Target protein, a 4-oxalocrotonate tautomerase-like domain-containing protein from Bacteria: MPITVHATEGVLSGDAEQQVFAELTHAFLNRHQLVGNAFLTPNVIGEINVIPKGKSFAGGKPNDIVVIELKVPSFALATPEQKQGFVADATEIVSRATGGRHPKERIFVNMVHAIDGLWGIAGTTYTNTDLLDAVGRAG
Starting binder, a 92-residue minibinder: HEDDYSEKGLKAMKRMFLSMILGAPDNEDREKLIKEVVKKAKKLAKKKDSRYARRVLYALIEVLEENGEDLPGMSPDEVEKKVEDAVKKKRR

Predicted complex (target, then binder):
């Protein structure tokens, strides 16, 4: 379940990046009441893409941005409460990591649900049921 | 047996099935999801060695089949409580 953070160079320090992903992973699991699940925890993956200065835009003009993208199975962040809760958590996590120097108005969260059966882990496709069965086995 | 569930994992799986259904954007999609979840839960229950796991899965199925039209008016906690109550009724 990839969490991708795109951030303009200088917005997040190296230490802040690690803390942001630790907190984003916890927030995702917490919104599903799955903190400590042995299957999901290692399969909530992340990457940061640092955008060079001058290469990020708002309104067609150079500006600093942070974009948090999630691609998740359709059972994840499925309810309006879970969606809103994670958007709020992610925005606050990033804002704190910048010391409030980067405005929340320039923090974006985008979420996409994968089509059932289009989830590949370790060379195997997983349906939503396969993933939930693995969650159930892992506790 | 690889299909055995821990109690914590089974509870989490139950919540995730419910979240998927309760997150459906309209009645048509929710009805399709209920049918899909019921079919899959029956298949999983047939494979389980644990009486408790089977009891939980069949309780989930019963609640979904009996309350499908009423689910949009219920909170996730209310639905989960109905499933928990149904599990207790099947304790024999």
């Amino acid at each position: 379940m990839p969490i991708t953070v795109h951030a303009t160079e200088g917005v997040l320090s190296g230490d802040a990046e690690q803390q942001v992903f630790a907190e984003l992973t916890h927030a995702f699991l917490n919104r599903h009441q799955l903190v400590g699940n042995a299957f999901l925890t290692p399969n909530v993956i992340g990457e940061i893409n640092v955008i060079p200065k001058g290469k990020s835009f708002a309104g067609g003009k150079p500006n600093d941005i942070v974009v948090i993208e999630l691609k998740v199975p359709s059972f994840a962040l499925a309810t309006p409460e879970q969606k809103q809760g994670f958007v709020a958590d992610a925005t606050e996590i990033v804002s704190r990591a910048t010391g409030g120097r980067h405005p929340k108005e320039r923090i974006f969260v985008n979420m996409v649900h994968a089509i059932d059966g289009l989830w590949g882990i370790a060379g195997t496709t997983y349906t939503n049921t396969d993933l939930l069965d693995a969650v159930g086995r892992a506790g | 047996h690889e299909d055995d569930y821990s109690e914590k994992g089974l509870k989490a799986m139950k919540r995730m099935f419910l979240s998927m259904i309760l997150g459906a954007p309209d009645n048509e999609d929710r009805e399709k999801l209920i049918k899909e979840v019921v079919k899959k839960a029956k298949k999983l229950a047939k494979k389980k060695d644990s009486r408790y796991a089977r009891r939980v899965l069949y309780a989930l199925i019963e609640v979904l089949e009996e309350n499908g039209e009423d689910l949009p008016g219920m909170s996730p906690d209310e639905v989960e409580k109905k499933v928990e109550d149904a599990v207790k009724k099947k304790r024999r």

Every structure and every binding outcome described here is computed; none has been measured in a laboratory.

Explain how the double mutant p.Tyr5Phe + p.Gly9Asn, in the binder's N-terminal loop and first helix, changes binding to the target.

Result: It is predicted to erode binding, so the parent sequence stays as it was. Phe5 loses the tyrosine hydroxyl and Asn9 adds a polar side chain where there was none. Neither version settles into a trustworthy pose on the target, so the contacts cannot explain the result.

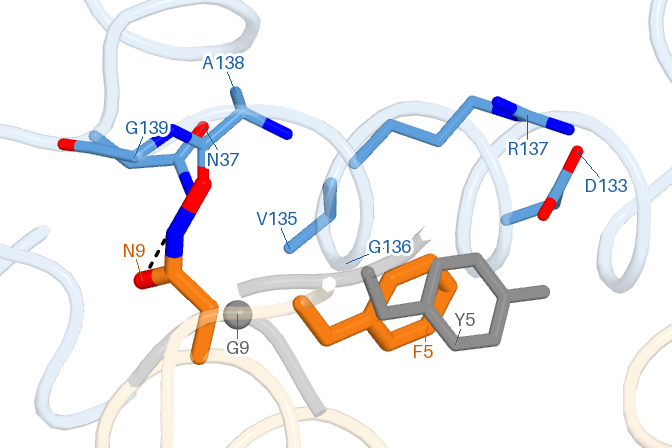
Close-up of p.Tyr5Phe + p.Gly9Asn near target residues Asn37, Asp133, Val135, Gly136, Arg137, Ala138 and Gly139, with the old side chains in gray, the new ones in orange and the target's residues in blue. The close-ups each come from a single predicted structure, whose polar contacts are dashed; the text goes by what most predictions agree on, which may be fewer bonds.

Does the triple mutant p.Phe17Met + p.Met20Trp + p.Lys90Arg, with two substitutions in helix 1 and one in helix 4, leave binding intact?

Result: Yes, and it is predicted to improve it; the triple mutant becomes the new parent sequence. The binder now has a confident pose. Met17 packs against the target's Leu132, and Trp20 against its Phe75 and Asn128, while Arg90 has no lasting contact. The broad aromatic surface of Trp20 probably helps, but the three substitutions were made together and cannot be ranked.

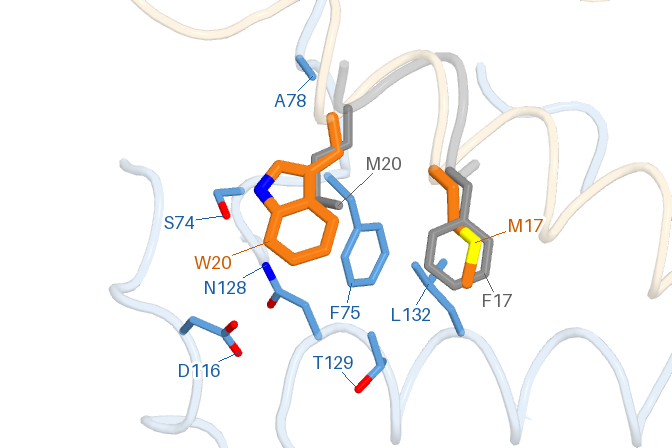
Close-up of p.Phe17Met and p.Met20Trp near target residues Ser74, Phe75, Ala78, Asp116, Asn128, Thr129 and Leu132.

Tell me if p.Ala12Gln, in helix 1, compromises binding.

Result: It doesn't; it is predicted to strengthen it, and Gln12 is carried forward. Ala12 only packs against the target's Leu34. Gln12 keeps that contact and adds hydrogen bonds to the backbone of Gln33 and to Asn37. The binder's Lys8 also comes to rest against the target's Gly139. The likely reason is that a longer, polar side chain can satisfy polar groups that alanine cannot.

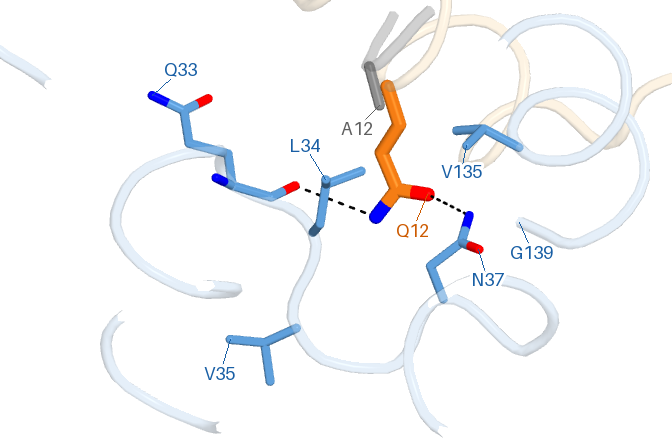
Close-up of p.Ala12Gln near target residues Gln33, Leu34, Val35, Asn37, Val135 and Gly139.

Explain how p.Tyr5Ile, in the N-terminal loop, changes binding to the target.

Result: It is predicted to weaken binding, and Tyr5 is kept. In the parent sequence, Tyr5 hydrogen-bonds to the target's Asp133 and packs against Asp133, Gly136 and Arg137. Ile5 retains only Gly136. Elsewhere the binder's Trp20 and Lys40 gain contacts, yet these do not appear to compensate. Isoleucine has no polar group to offer Asp133, which probably matters here.

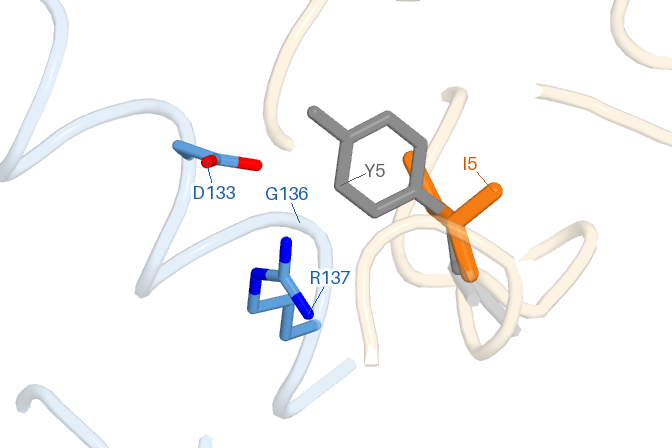
Close-up of p.Tyr5Ile near target residues Asp133, Gly136 and Arg137.

Does the double mutant p.Lys8Thr + p.Gly9Thr, at neighboring positions in helix 1, leave binding intact?

Result: No, it is predicted to impair binding severely, and the parent sequence is unchanged. Lys8 had hydrogen-bonded to the backbone of the target's Val35 and packed against Gly139, while Gly9 sat lightly against Val135, Gly136 and Gly139. Neither threonine is placed with confidence. Losing the long lysine and adding bulk at the glycine could each contribute; this mutant cannot separate them.

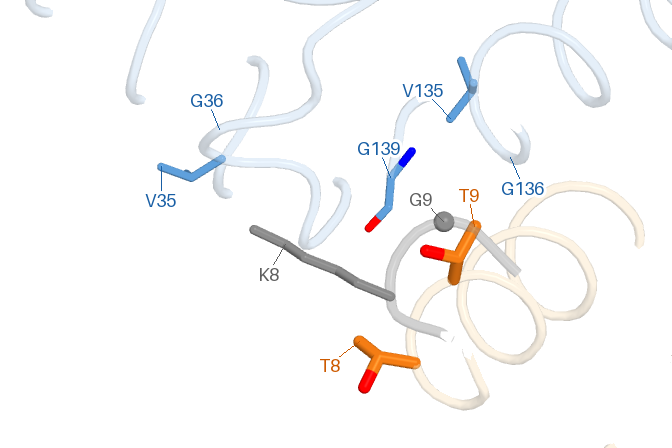
Close-up of p.Lys8Thr + p.Gly9Thr near target residues Val35, Gly36, Val135, Gly136 and Gly139.

Tell me if the triple mutant p.Glu2Pro + p.Gln12Ile + p.Lys43Glu, spread over the N-terminal loop, helix 1 and helix 2, compromises binding.

Result: Yes, binding is predicted to be badly compromised, and none of the three is kept. Ile12 still packs against the target's Leu34 but loses the hydrogen bonds Gln12 made to Gln33 and Asn37. Glu2 had only a faint contact with Arg137, which Pro2 lacks, and residue 43 has no lasting contact either way. The lost polarity at position 12 is a plausible cause, though not an isolated one.

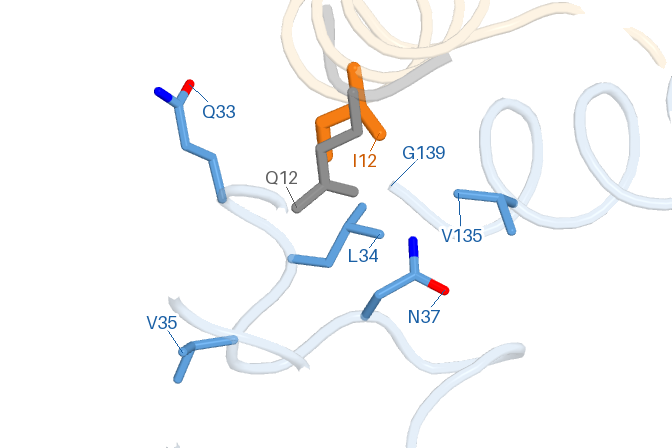
Close-up of p.Gln12Ile near target residues Gln33, Leu34, Val35, Asn37, Val135 and Gly139.

Explain how p.Gly9Lys, in helix 1, changes binding to the target.

Result: It is predicted to erode binding heavily, so Gly9 stays. Glycine lies lightly against the target's Val135, Gly136 and Gly139, and the model finds no reliable placement for Lys9. This substitution stands alone, so the loss belongs to position 9. The likely reason is size: a long side chain has little room so close to the target.

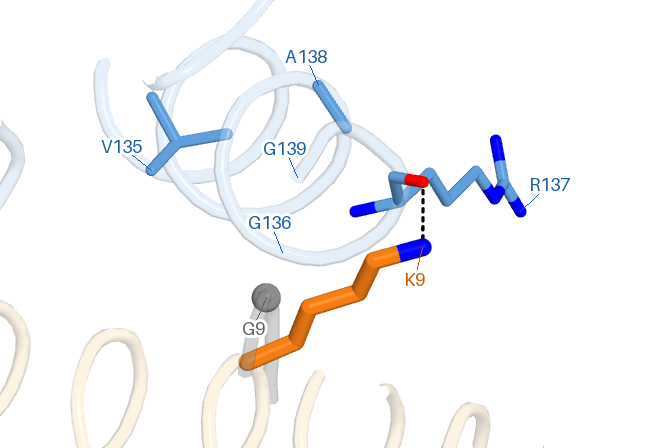
Close-up of p.Gly9Lys near target residues Val135, Gly136, Arg137, Ala138 and Gly139.

Does p.Glu36Ser, in helix 2, leave binding intact?

Result: Yes, it is predicted to be essentially untouched, and the parent sequence is retained. Glu36 places a negative charge near the target's Asp116, also negative. Ser36 removes that clash of charges and lightly meets Thr129. The expected relief does not translate into a predicted gain, perhaps because serine offers little contact of its own.

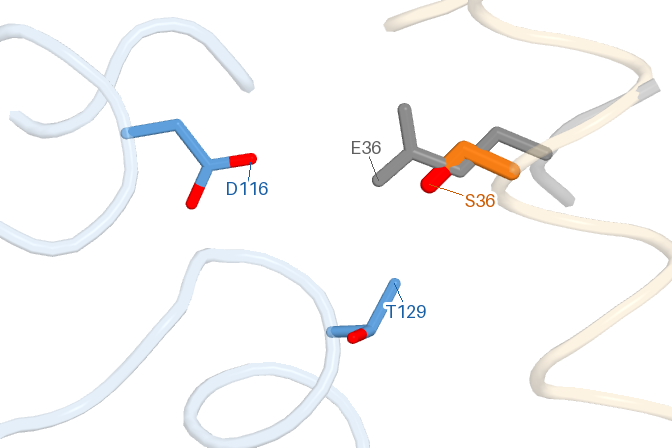
Close-up of p.Glu36Ser near target residues Asp116 and Thr129.

Tell me if p.Leu22Ile, in helix 1, compromises binding.

Result: No, binding is predicted to stay intact, with no gain to carry forward. Leu22 lightly meets the target's Thr79, and Ile22 packs against it more firmly. The two side chains are equally greasy and alike in size, which probably explains the small effect.

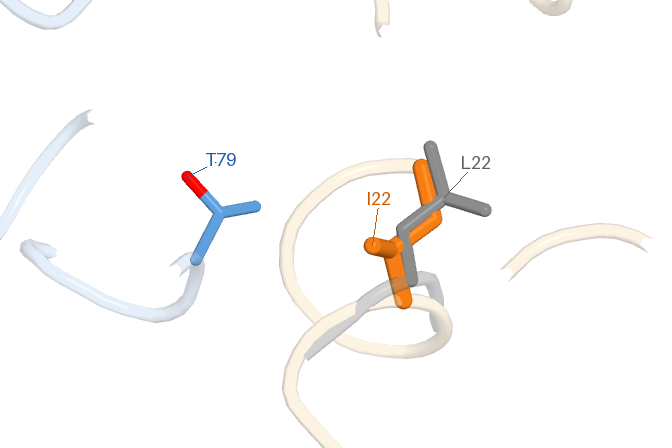
Close-up of p.Leu22Ile near target residue Thr79.

Explain how the triple mutant p.Asp4Asn + p.Leu44Met + p.Lys48Asn, in the N-terminal loop, helix 2 and the loop after it, changes binding to the target.

Result: It is predicted to leave binding about as it is, and the parent sequence stands. Asn4 keeps Asp4's faint contact with the target's Arg137, and Met44 packs against Asp133 as Leu44 did. Asn48, being uncharged, loses Lys48's salt bridge with Asp133. That bridge may therefore contribute little, unless another substitution in the group offsets its loss.

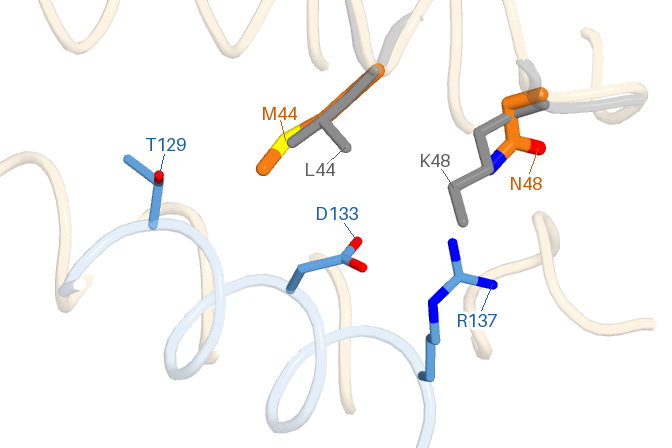
Close-up of p.Leu44Met and p.Lys48Asn near target residues Thr129, Asp133 and Arg137.

Does p.Ser19His, in helix 1, leave binding intact?

Result: Yes, predicted binding is nearly unchanged, and Ser19 remains. Both side chains hydrogen-bond to the target's Gln82, and His19 also packs against Thr79. Meanwhile the binder's Met16 loses its contact with the target's Ala76. Keeping the polar link to Gln82 probably accounts for the tolerance.

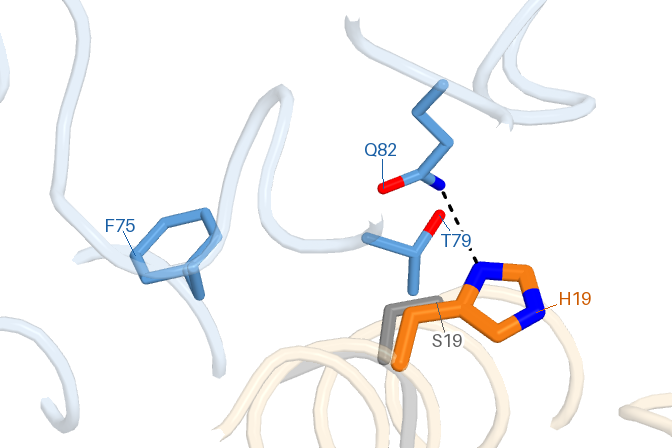
Close-up of p.Ser19His near target residues Phe75, Thr79 and Gln82.

Tell me if the double mutant p.Tyr5Lys + p.Met16Leu, in the N-terminal loop and helix 1, compromises binding.

Result: No, binding is predicted to hold at about the same level, and neither substitution is carried forward. Lys5 gives up Tyr5's contacts with the target's Asp133, Gly136 and Arg137 for a faint touch on Ala138 and Gly139. Leu16 keeps His32, Leu34, Phe75 and Leu132, exchanging Ala76 for Val135. A loss at position 5 may be masked by a gain at position 16, but this mutant alone cannot show it.

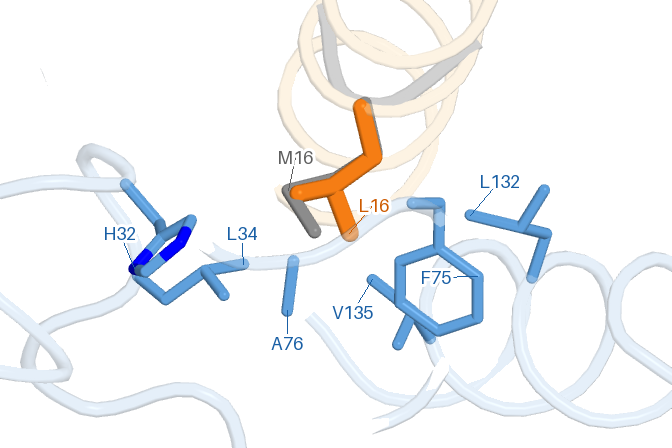
Close-up of p.Met16Leu near target residues His32, Leu34, Phe75, Ala76, Leu132 and Val135.

Explain how the double mutant p.Met16Leu + p.Lys32Tyr, in helices 1 and 2, changes binding to the target.

Result: It is predicted to boost binding, and both substitutions enter the parent sequence. Leu16 again fits among the target's His32, Leu34, Phe75, Leu132 and Val135, a greasy setting that suits leucine. Tyr32 has no lasting contact, as was true of Lys32. The binder's Lys40 gains a salt bridge with Asp130 while Lys48 loses one with Asp133. Which substitution drives the gain remains unresolved.

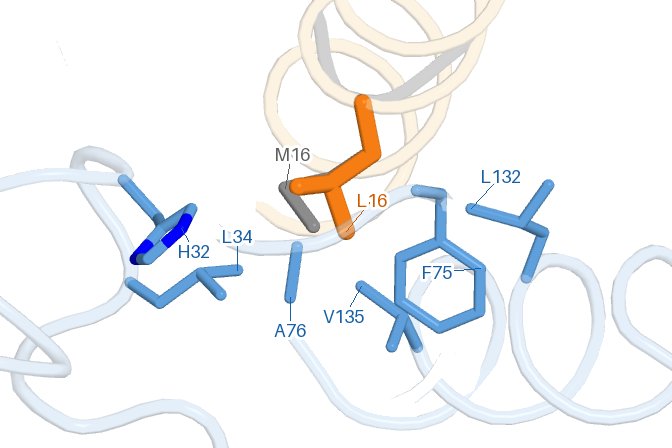
Close-up of p.Met16Leu near target residues His32, Leu34, Phe75, Ala76, Leu132 and Val135.

Does p.Ser50Thr, in helix 3, leave binding intact?

Result: Yes, and it is predicted to improve it; Thr50 joins the parent sequence. Neither Ser50 nor Thr50 has a lasting contact with the target, so any effect must be indirect. In the new pose the binder's Tyr32 hydrogen-bonds to and packs against the target's Asp116, but Lys8 and Gln12 lose hydrogen bonds to the backbone of Val35 and Gln33. These mixed changes do not clearly explain the gain.

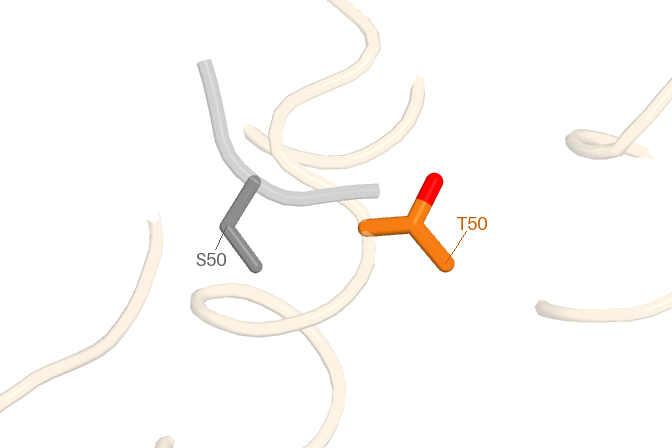
Close-up of p.Ser50Thr, with the old binder laid onto the new pose and no target residue close enough to be drawn.

Tell me if the triple mutant p.Asp4Thr + p.Glu62Lys + p.Glu69Arg, in the N-terminal loop, helix 3 and a later loop, compromises binding.

Result: Yes, binding is predicted to be compromised, and the parent sequence is kept. Thr4 only grazes the target's Arg137, and positions 62 and 69 lack lasting contacts before and after. Away from these sites, Tyr32 loses its contacts with Asp116, while Gln12 regains its hydrogen bond to the backbone of Gln33. The contacts do not settle which substitution is responsible.

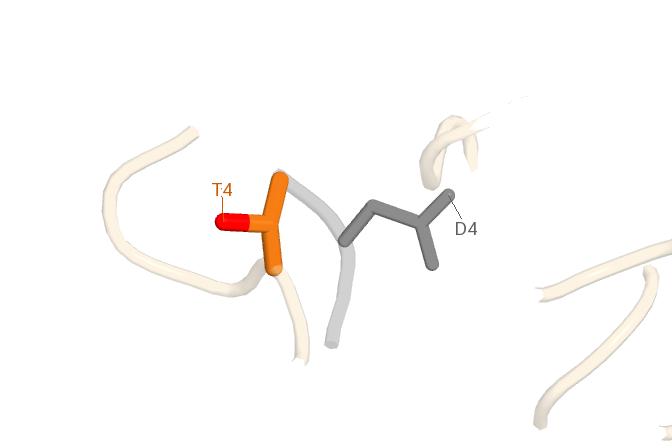
Close-up of p.Asp4Thr, with no target residue close enough to be drawn.

Explain how p.Tyr5Ile, in the N-terminal loop of the current parent sequence, changes binding to the target.

Result: It is predicted to erode binding strongly, and Tyr5 stays. Tyr5 hydrogen-bonds to the target's Asp133 and packs against Gly136 and Arg137; Ile5 keeps only Gly136. Tyr32 also loses its contacts with Asp116. As in the earlier parent sequence, the missing polar and aromatic character is the likeliest reason.

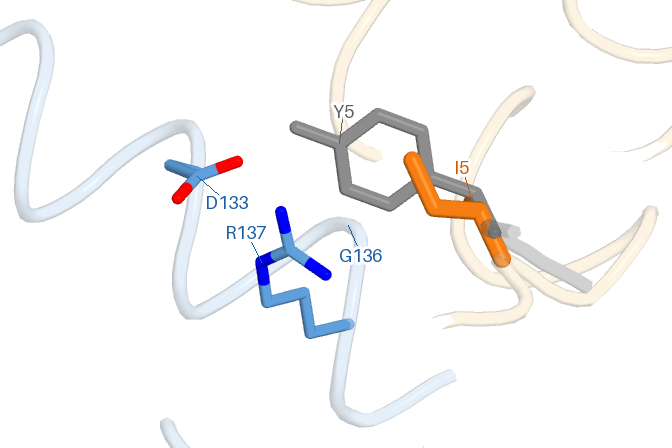
Close-up of p.Tyr5Ile near target residues Asp133, Gly136 and Arg137.

The overall best is the parent sequence that gained Thr50, which is predicted to bind far better than the starting binder: HEDDYSEKGLKQMKRLMLSWILGAPDNEDREYLIKEVVKKAKKLAKKKDTRYARRVLYALIEVLEENGEDLPGMSPDEVEKKVEDAVKKRRR

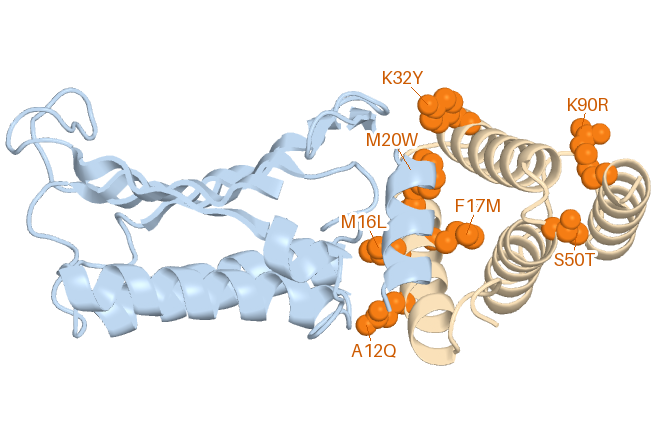
The whole final complex, with the target in pale blue, the binder in pale orange and the side chains that differ from the start as orange spheres.

What does this target want from a binder? The predictions favor a first helix that lays greasy side chains against the target's His32, Leu34, Phe75 and Leu132. Leucine suits position 16 and tryptophan position 20, although both arrived with other substitutions. Position 12 favors glutamine, which pairs packing on Leu34 with hydrogen bonding; alanine ranks lower, and isoleucine did poorly in a group. Position 9 favors glycine, since lysine alone is costly and every other replacement tried there came in a losing group. Position 5 favors tyrosine, which reaches Asp133 and Arg137. Isoleucine fails there twice, while lysine was tested only alongside Met16Leu.

The target's acidic patch, Asp130 and Asp133, offers partners for a basic residue such as the binder's Lys40, though that position was never varied. Positions 19, 22 and 36 tolerate the single changes tried. Thr50 is favored without a clear contact-based reason. Best avoided, on these predictions, are bulk at position 9, loss of the tyrosine at position 5, and a purely greasy side chain at position 12, the last with some doubt.